User: An arginine sits on a helix of my target, a C_GCAxxG_C_C family protein, in a site ringed with glutamates. How does my 88-residue minibinder meet it?

Target: MNHSEYAAELFTQGRSCSQAVAVAFCDKTGLTPEFAAKMASSFGGGMGRMREVCGAVSGMLMVLGLLYGYDDNGENDRAKKAHYARVQELAGKFREQNGSIICREILKNPPSDPAPTPRTAEFYQARPCARLVYSAAEILDEYIAAHPLETEK

Starting binder: MSRVRKIILLSDATDAISIVRGVSEEDAARLAIKHMKKMSEKDLEELFREVHEKIKKPQSYKTLLRDLLEIYLRFFPGLEKDIEEALQ

Predicted complex (target, then binder):
Amino acid sequence: MNHSEYAAELFTQGRSCSQAVAVAFCDKTGLTPEFAAKMASSFGGGMGRMREVCGAVSGMLMVLGLLYGYDDNGENDRAKKAHYARVQELAGKFREQNGSIICREILKNPPSDPAPTPRTAEFYQARPCARLVYSAAEILDEYIAAHPLETEK
Amino acid sequence: MSRVRKIILLSDATDAISIVRGVSEEDAARLAIKHMKKMSEKDLEELFREVHEKIKKPQSYKTLLRDLLEIYLRFFPGLEKDIEEALQ
């Protein structure tokens, strides 16, 4: 199962958007699924149901940072500039495919508070969330394919 | 075709129908489900491939949704009539 289908499957099984993406890439990041899920848990519902940055985007950028990010103490402006360009590239592709990187813009005024009114399972499956994690994971995979990770030297 | 790909197709069709034609999300989902249930697995795979290829090309989101709707109108016979009825 590729990362895109795996992330979408994790979402349909109950993971938040951010957890689905972060957990799906554990084979690349080296995190345990438990660690990835805990770390990503704050970002579901567009940062804890605030409907700000889409959890799929947050999960994608967490993975991107672990694989390509900079870890210096702020003295390497070239590394920082290069990484922010990666962020803009991937978030830009996501925005083109899904209309926005902001949850409330993608979902167009989602419920801000209480549990959704019961509806058919079919309607809940029609919500764009599975598409969003699928897109984020595919964008990551295409980037990794174009920029191979250095595994051993 | 995987269950997940069917869910993604449903989401894509719902967005195109609702946003481009102004049908409610609930009605758009109902119409998308109705038409997808009539399709063979082979035709669903072909639809997924066409939609996926269109999504990956850079363009404005509004243009993308219009182009996707044209694909759905080809694969879902009677969808145009159903949309008009839903809007009455």
């Amino acid at each position: 199962m590729n990362h895109s289908e795996y992330a979408a499957e994790l979402f349909t099984q109950g993971r938040s958007c951010s957890q689905a993406v972060a957990v799906a890439f554990c084979d690349k990041t080296g995190l345990t699924p438990e660690f990835a899920a805990k770390m990503a848990s704050s970002f579901g519902g567009g940062m804890g149901r605030m409907r700000e940055v889409c959890g799929a985007v947050s999960g994608m950028l967490m993975v991107l940072g672990l694989l390509y990010g900079y870890d210096d103490n702020g003295e390497n402006d070239r590394a920082k500039k290069a990484h922010y360009a990666r962020v803009q590239e991937l978030a830009g592709k996501f925005r083109e495919q899904n209309g926005s990187i902001i949850c409330r813009e993608i979902l167009k005024n989602p419920p801000s508070d209480p549990a959704p009114t019961p509806r058919t399972a079919e309607f809940y499956q029609a919500r764009p969330c599975a598409r969003l994690v699928y897109s984020a994971a595919e964008i990551l995979d295409e980037y990794i394919a174009a920029h191979p990770l250095e595994t051993e030297k | 075709m995987s269950r997940v790909r069917k869910i993604i197709l449903l989401s894509d069709a719902t967005d195109a129908i609702s946003i481009v034609r102004g049908v409610s999300e609930e009605d758009a989902a109902r119409l998308a489900i109705k038409h997808m249930k009539k399709m063979s697995e082979k035709d669903l795979e072909e639809l997924f491939r066409e939609v996926h290829e269109k999504i990956k090309k850079p363009q404005s989101y509004k243009t993308l949704l219009r182009d996707l709707l044209e694909i759905y109108l080809r694969f879902f016979p009677g969808l145009e009539k159903d949309i008009e009825e839903a809007l009455q």

Expert: Every structure and binding outcome here is computed; none of these binders has been made or measured. That arginine is the target's R131, and it forms a salt bridge with D12 in the binder's first helix. The same helix lies against the target's E5, A8, E9, Q125, A126 and Y134. The binder's second helix reaches target E122 and R127, while its third and fourth cover Q97 to G99, E138 and E142.

User: With that as the baseline, what does the mutation P58N do?

Expert: Predicted affinity is lower. The binder's P58 sits in a loop and only grazes target E96. The asparagine candidate has no reliable modelled pose, so contacts cannot explain the loss, though proline's rigidity may help shape the loop. P58 stays.

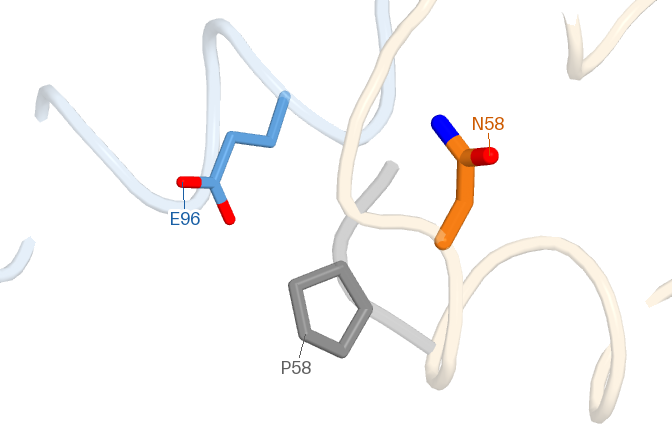
P58N beside target E96, with the old side chain gray, the new one orange and target residues blue. These views use one predicted model apiece and draw its polar contacts as dashes; the text counts only contacts that most of the models share.

User: What about F48Y?

Expert: This candidate is predicted to bind more weakly. F48, in the binder's third helix, makes marginal contact with target Y134. Tyrosine adds just a hydroxyl, yet the binder's placement becomes uncertain. That polar group may be poorly accommodated, and the baseline keeps phenylalanine.

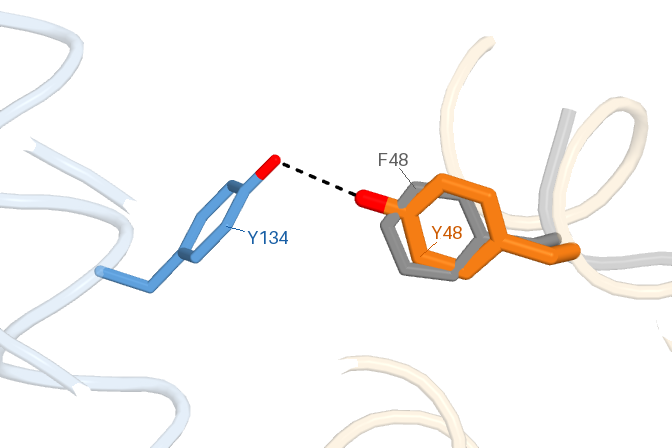
F48Y shown with target Y134.

User: And I8Y?

Expert: Predicted affinity is much higher, making this the new baseline. In the first helix, I8 rests against target R131 and Y134, and tyrosine keeps both partners. Its broad ring probably suits arginine's flat charged group and the neighboring aromatic ring better than a branched side chain does. Elsewhere, binder S2 and V4 gain contact with target E5, binder H52 shifts its packing from Y134 to E138, and binder D12 loses its salt bridge.

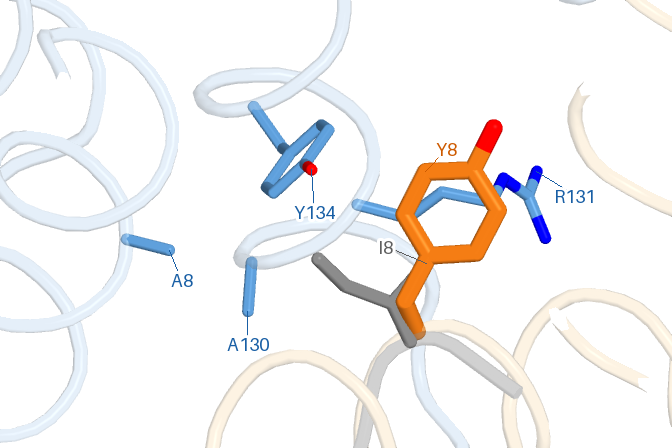
I8Y among target A8, A130, R131 and Y134.

User: How do D15Q and I33R fare together?

Expert: The pair lowers predicted affinity and is dropped. In the first helix, D15 has a salt bridge to target R131, whereas glutamine lies against P128. In the second, arginine replaces I33's packing against target E122 with a hydrogen bond to its backbone. Binder S11 also loses its hold on R131, although D12 regains its bridge. Either mutation could be responsible.

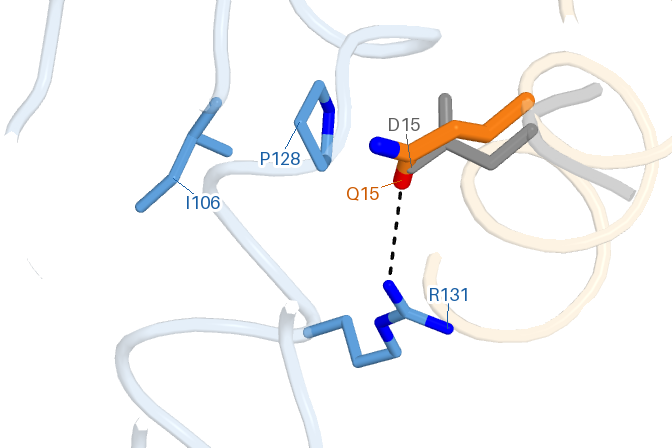
D15Q with target I106, P128 and R131.

User: What happens with D12Y?

Expert: The candidate is predicted to bind more tightly and becomes the baseline. With Y8 present, binder D12 hardly reaches target R131. Tyrosine packs against that arginine and hydrogen-bonds to target N98 and the backbone of Q97, so its length and polar tip plausibly account for the gain. Binder Y61 also picks up a hydrogen bond to R131.

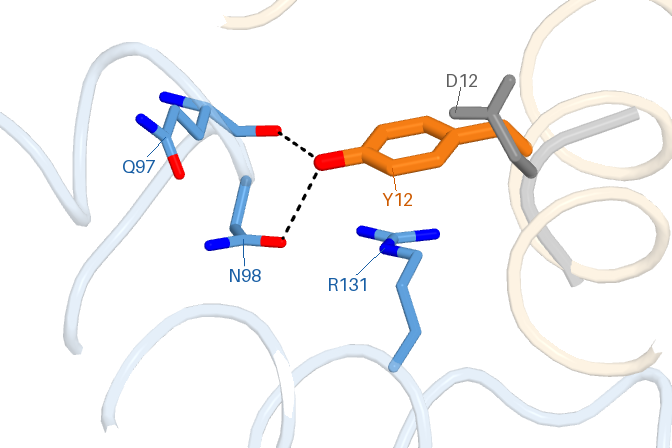
D12Y near target Q97, N98 and R131.

User: Suppose S11F is combined with S18Y.

Expert: Predicted affinity is far lower, so both serines stay. Both lie in the first helix, where S11 nestles against target R131 and hydrogen-bonds to it, while S18 has no consistent partner. No dependable pose emerges for the candidate. Crowding by phenylalanine is a reasonable guess, but the two effects are not separated.

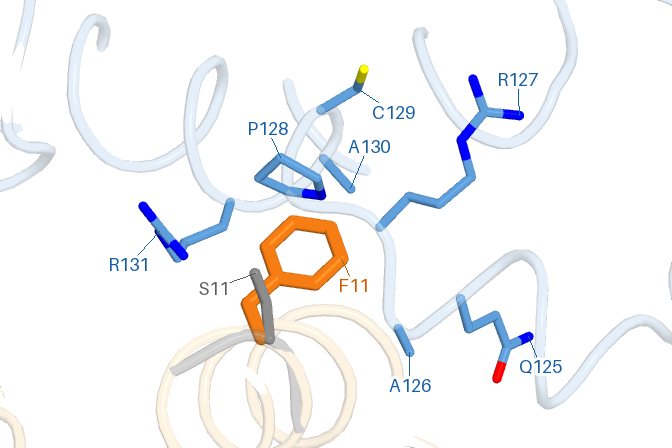
S11F laid onto the baseline's pose, with target Q125 through R131.

User: And Y12N with Y61K?

Expert: That candidate is predicted to bind much more weakly. Asparagine at binder position 12 touches and hydrogen-bonds to target R131 but gives up the bonds to Q97 and N98. In the fourth helix, Y61 covers target Q97, N98 and G99 and bonds to R131, while lysine finds no lasting contact. Binder L64 also leaves Q97. Together the mutations seem to uncover this patch, and both tyrosines are retained.

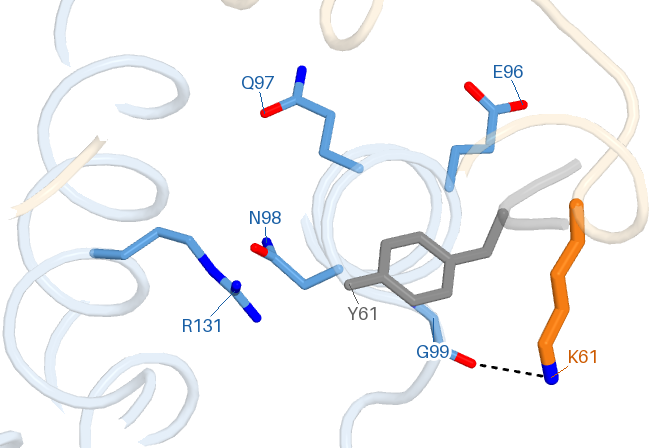
Y61K with target E96, Q97, N98, G99 and R131.

User: What does R3A do?

Expert: Predicted affinity is about the same, and the baseline stands. R3, early in the first helix, forms a salt bridge with target E9 and a hydrogen bond with target T12. Alanine makes neither. Those bonds may be worth little in competition with water, or new contacts, such as binder S2's hydrogen bond to target E5, may compensate.

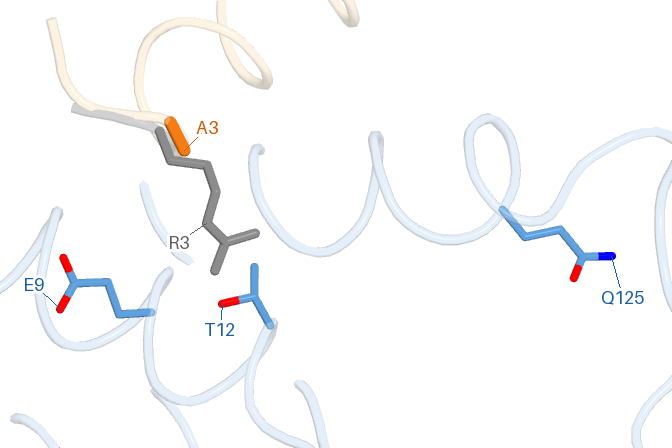
R3A beside target E9, T12 and Q125.

User: How about L10R?

Expert: There is little change in predicted binding, so leucine remains. From the first helix, L10 lies against target Q125 and A126, whereas arginine merely brushes Q125. Binder I19 also loses contact with target K108. This packing apparently contributes little.

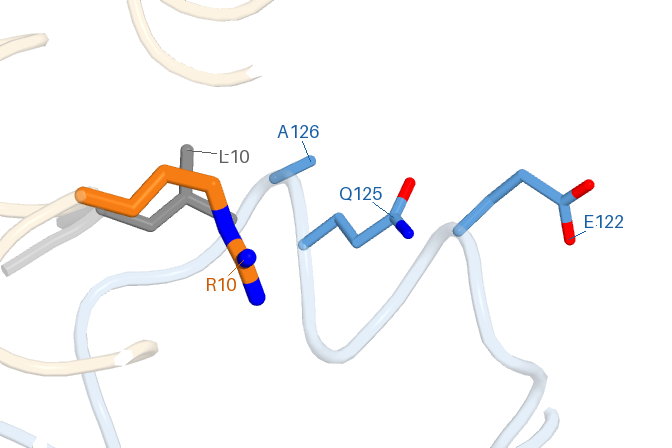
L10R near target E122, Q125 and A126.

User: And R3K?

Expert: The candidate is predicted to bind about as tightly as the baseline and is not adopted. Lysine keeps the positive charge but does not maintain arginine's bonds to target E9 and T12. As with alanine, binder S2 gains a bond to target E5, and arginine's contacts appear dispensable.

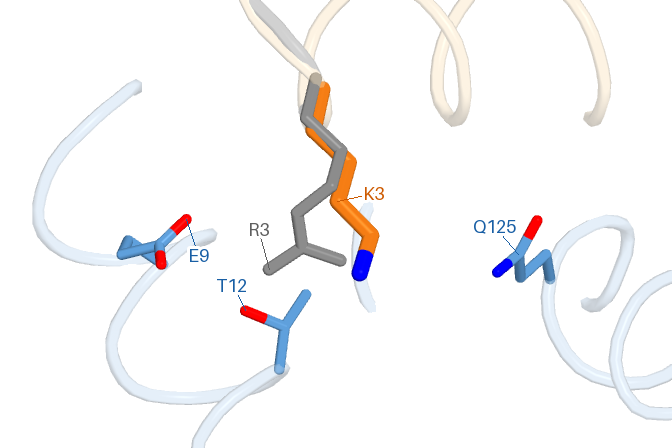
R3K with target E9, T12 and Q125.

User: What comes of pairing R3E with Y12R?

Expert: Predicted affinity is higher, and both mutations enter the baseline. Glutamate at binder position 3 gives up the bonds to target E9 and T12. Arginine at binder position 12 preserves tyrosine's hydrogen bonds to target N98 and the Q97 backbone, adds one to S135, and still packs against R131 despite their like charges. Its reach and multiple hydrogen-bond donors may outweigh the repulsion, though neither mutation is examined alone.

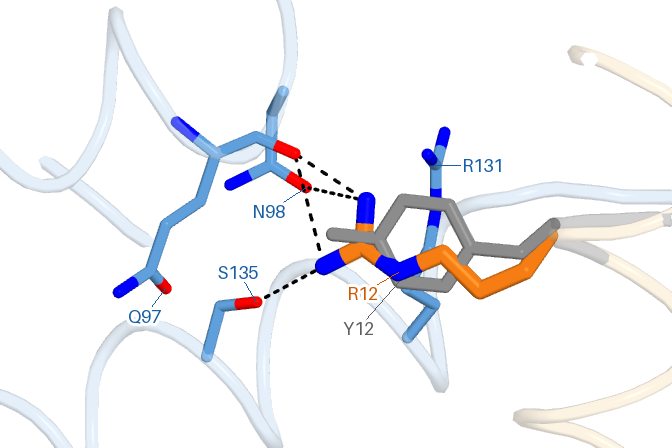
Y12R among target Q97, N98, R131 and S135.

User: What about S11Y?

Expert: It is predicted to bind far more weakly, so serine stays. Tyrosine touches target R127, P128 and R131 but lacks serine's hydrogen bond to R131, and binder R12 loses its bond to target N98. A ring may be too large for the first helix to seat properly here, which would also fit the candidate containing S11F.

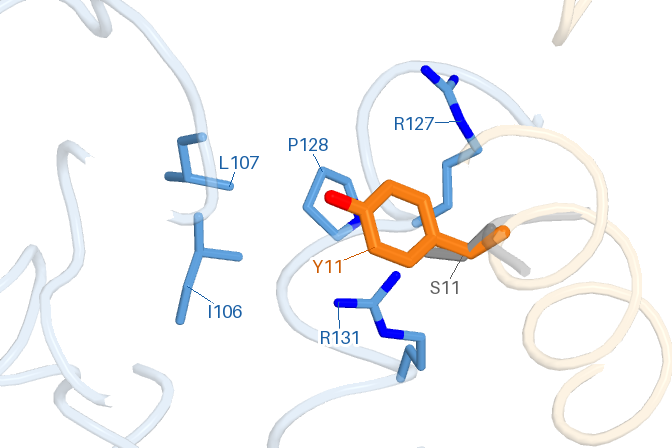
S11Y with target I106, L107, R127, P128 and R131.

User: How does R12T with F75Y compare?

Expert: Predicted affinity is lower, and neither is carried forward. Threonine still touches target R131 but makes none of arginine's hydrogen bonds to Q97, N98 and S135. Binder position 75, in the fourth helix, has no persistent target contact with either ring. The missing bonds are the likelier cause, though an effect on the binder's fold remains possible.

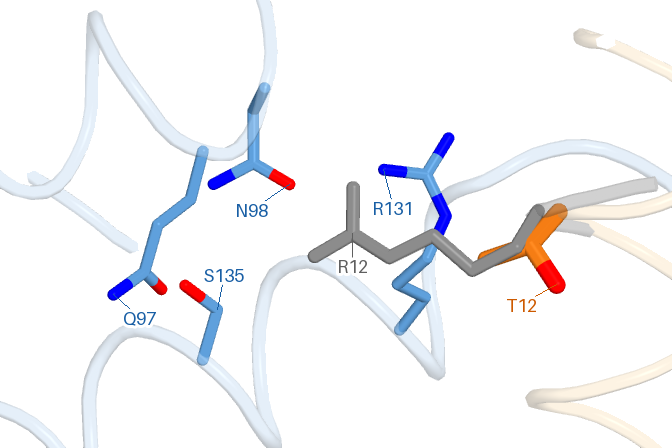
R12T beside target Q97, N98, R131 and S135.

User: And V4I with R12F?

Expert: Weaker binding is predicted, leaving the baseline as it is. In the first helix, isoleucine meets the same target residues as V4: A8, E9 and Y134. Phenylalanine lies against target R131 but has no polar tip to replace arginine's hydrogen bonds. Bulk alone seems insufficient at binder position 12, although V4I may share the blame.

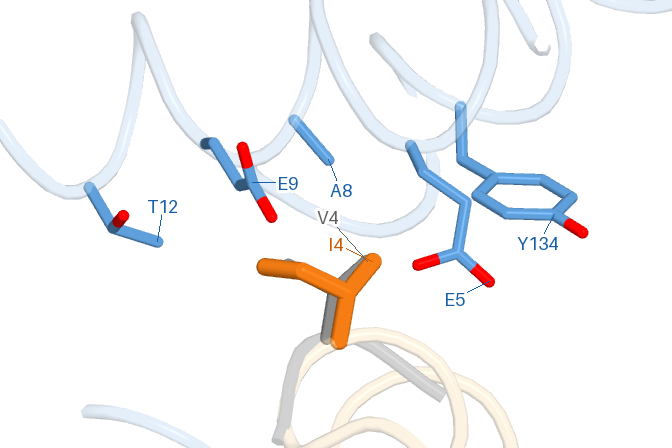
V4I among target E5, A8, E9, T12 and Y134.

User: What does I55V change?

Expert: Predicted affinity is essentially level, and isoleucine is kept. Either side chain rests against target Q97 from the third helix, so the extra carbon seems unimportant. Binder R12 loses its bond to target N98 without an evident cost.

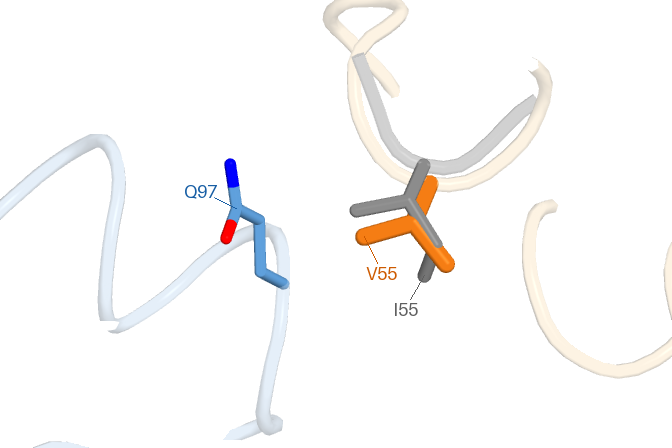
I55V next to target Q97.

User: How about R12D together with E25Q?

Expert: This candidate has much lower predicted affinity and is set aside. Aspartate scarcely contacts target R131, despite the opposite charge, and loses the bonds to Q97, N98 and S135. In the second helix, E25's salt bridge to target K108 gives way to glutamine's faint contacts with N109 and F123. Both losses may contribute.

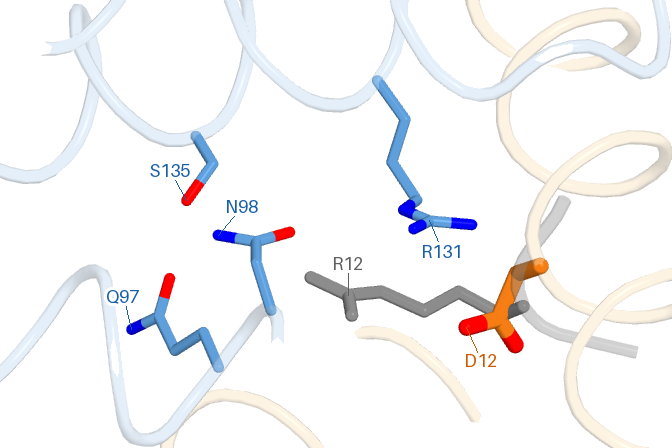
R12D with target Q97, N98, R131 and S135.

User: And R5E with I55V?

Expert: Predicted binding is roughly unchanged, so the baseline holds. The binder's R5, in the first helix, packs against the target's E5 and forms a salt bridge with it. Glutamate puts like charges together instead, and binder S2 loses its bond to that same residue. Valine again maintains contact with target Q97. The contacts do not explain why the charge reversal is tolerated.

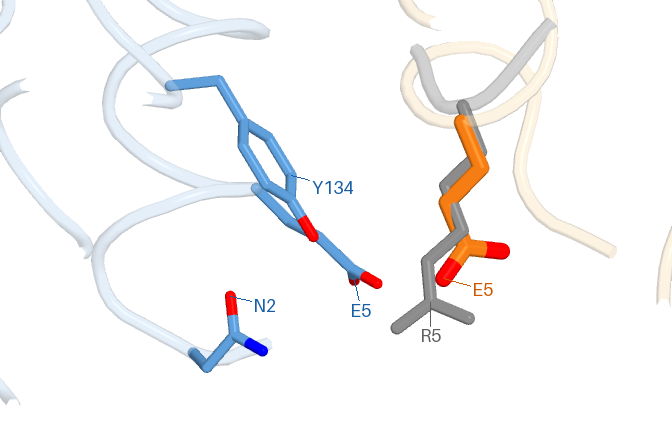
R5E near the target's N2, E5 and Y134.

User: Which design comes out best overall?

Expert: The one carrying R3E, I8Y and D12R relative to the start, with far higher predicted affinity than the starting binder and a confidently modelled interface.

Its sequence: MSEVRKIYLLSRATDAISIVRGVSEEDAARLAIKHMKKMSEKDLEELFREVHEKIKKPQSYKTLLRDLLEIYLRFFPGLEKDIEEALQ

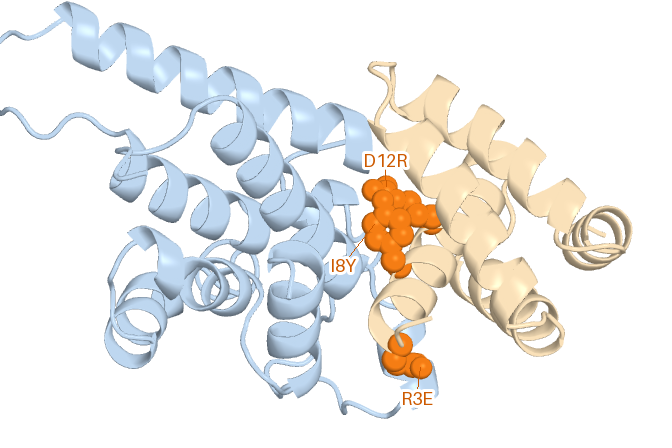
The whole final complex, with the target pale blue, the binder pale orange and side chains that differ from the start as orange spheres.

User: So what does this target want from a binder?

Expert: The predictions favor a first helix that surrounds target R131. That means tyrosine at binder position 8 against R131 and Y134, a small hydrogen-bonding serine at 11, and a long side chain with a polar tip at 12, reaching target Q97 and N98. Tyrosine serves at 12, and the best design's arginine also reaches S135. Paired mutations suggest, less firmly, keeping binder Y61 over target Q97 to G99, the acidic D15 and E25 near target K108, and I33 against target E122.

Binder positions 3, 5, 10 and 55 tolerate the substitutions tried, even some that remove a salt bridge. The predictions disfavor a bulky ring at 11, candidates with short or purely hydrophobic side chains at 12, and the mutations P58N and F48Y, even though those two positions hardly meet the target.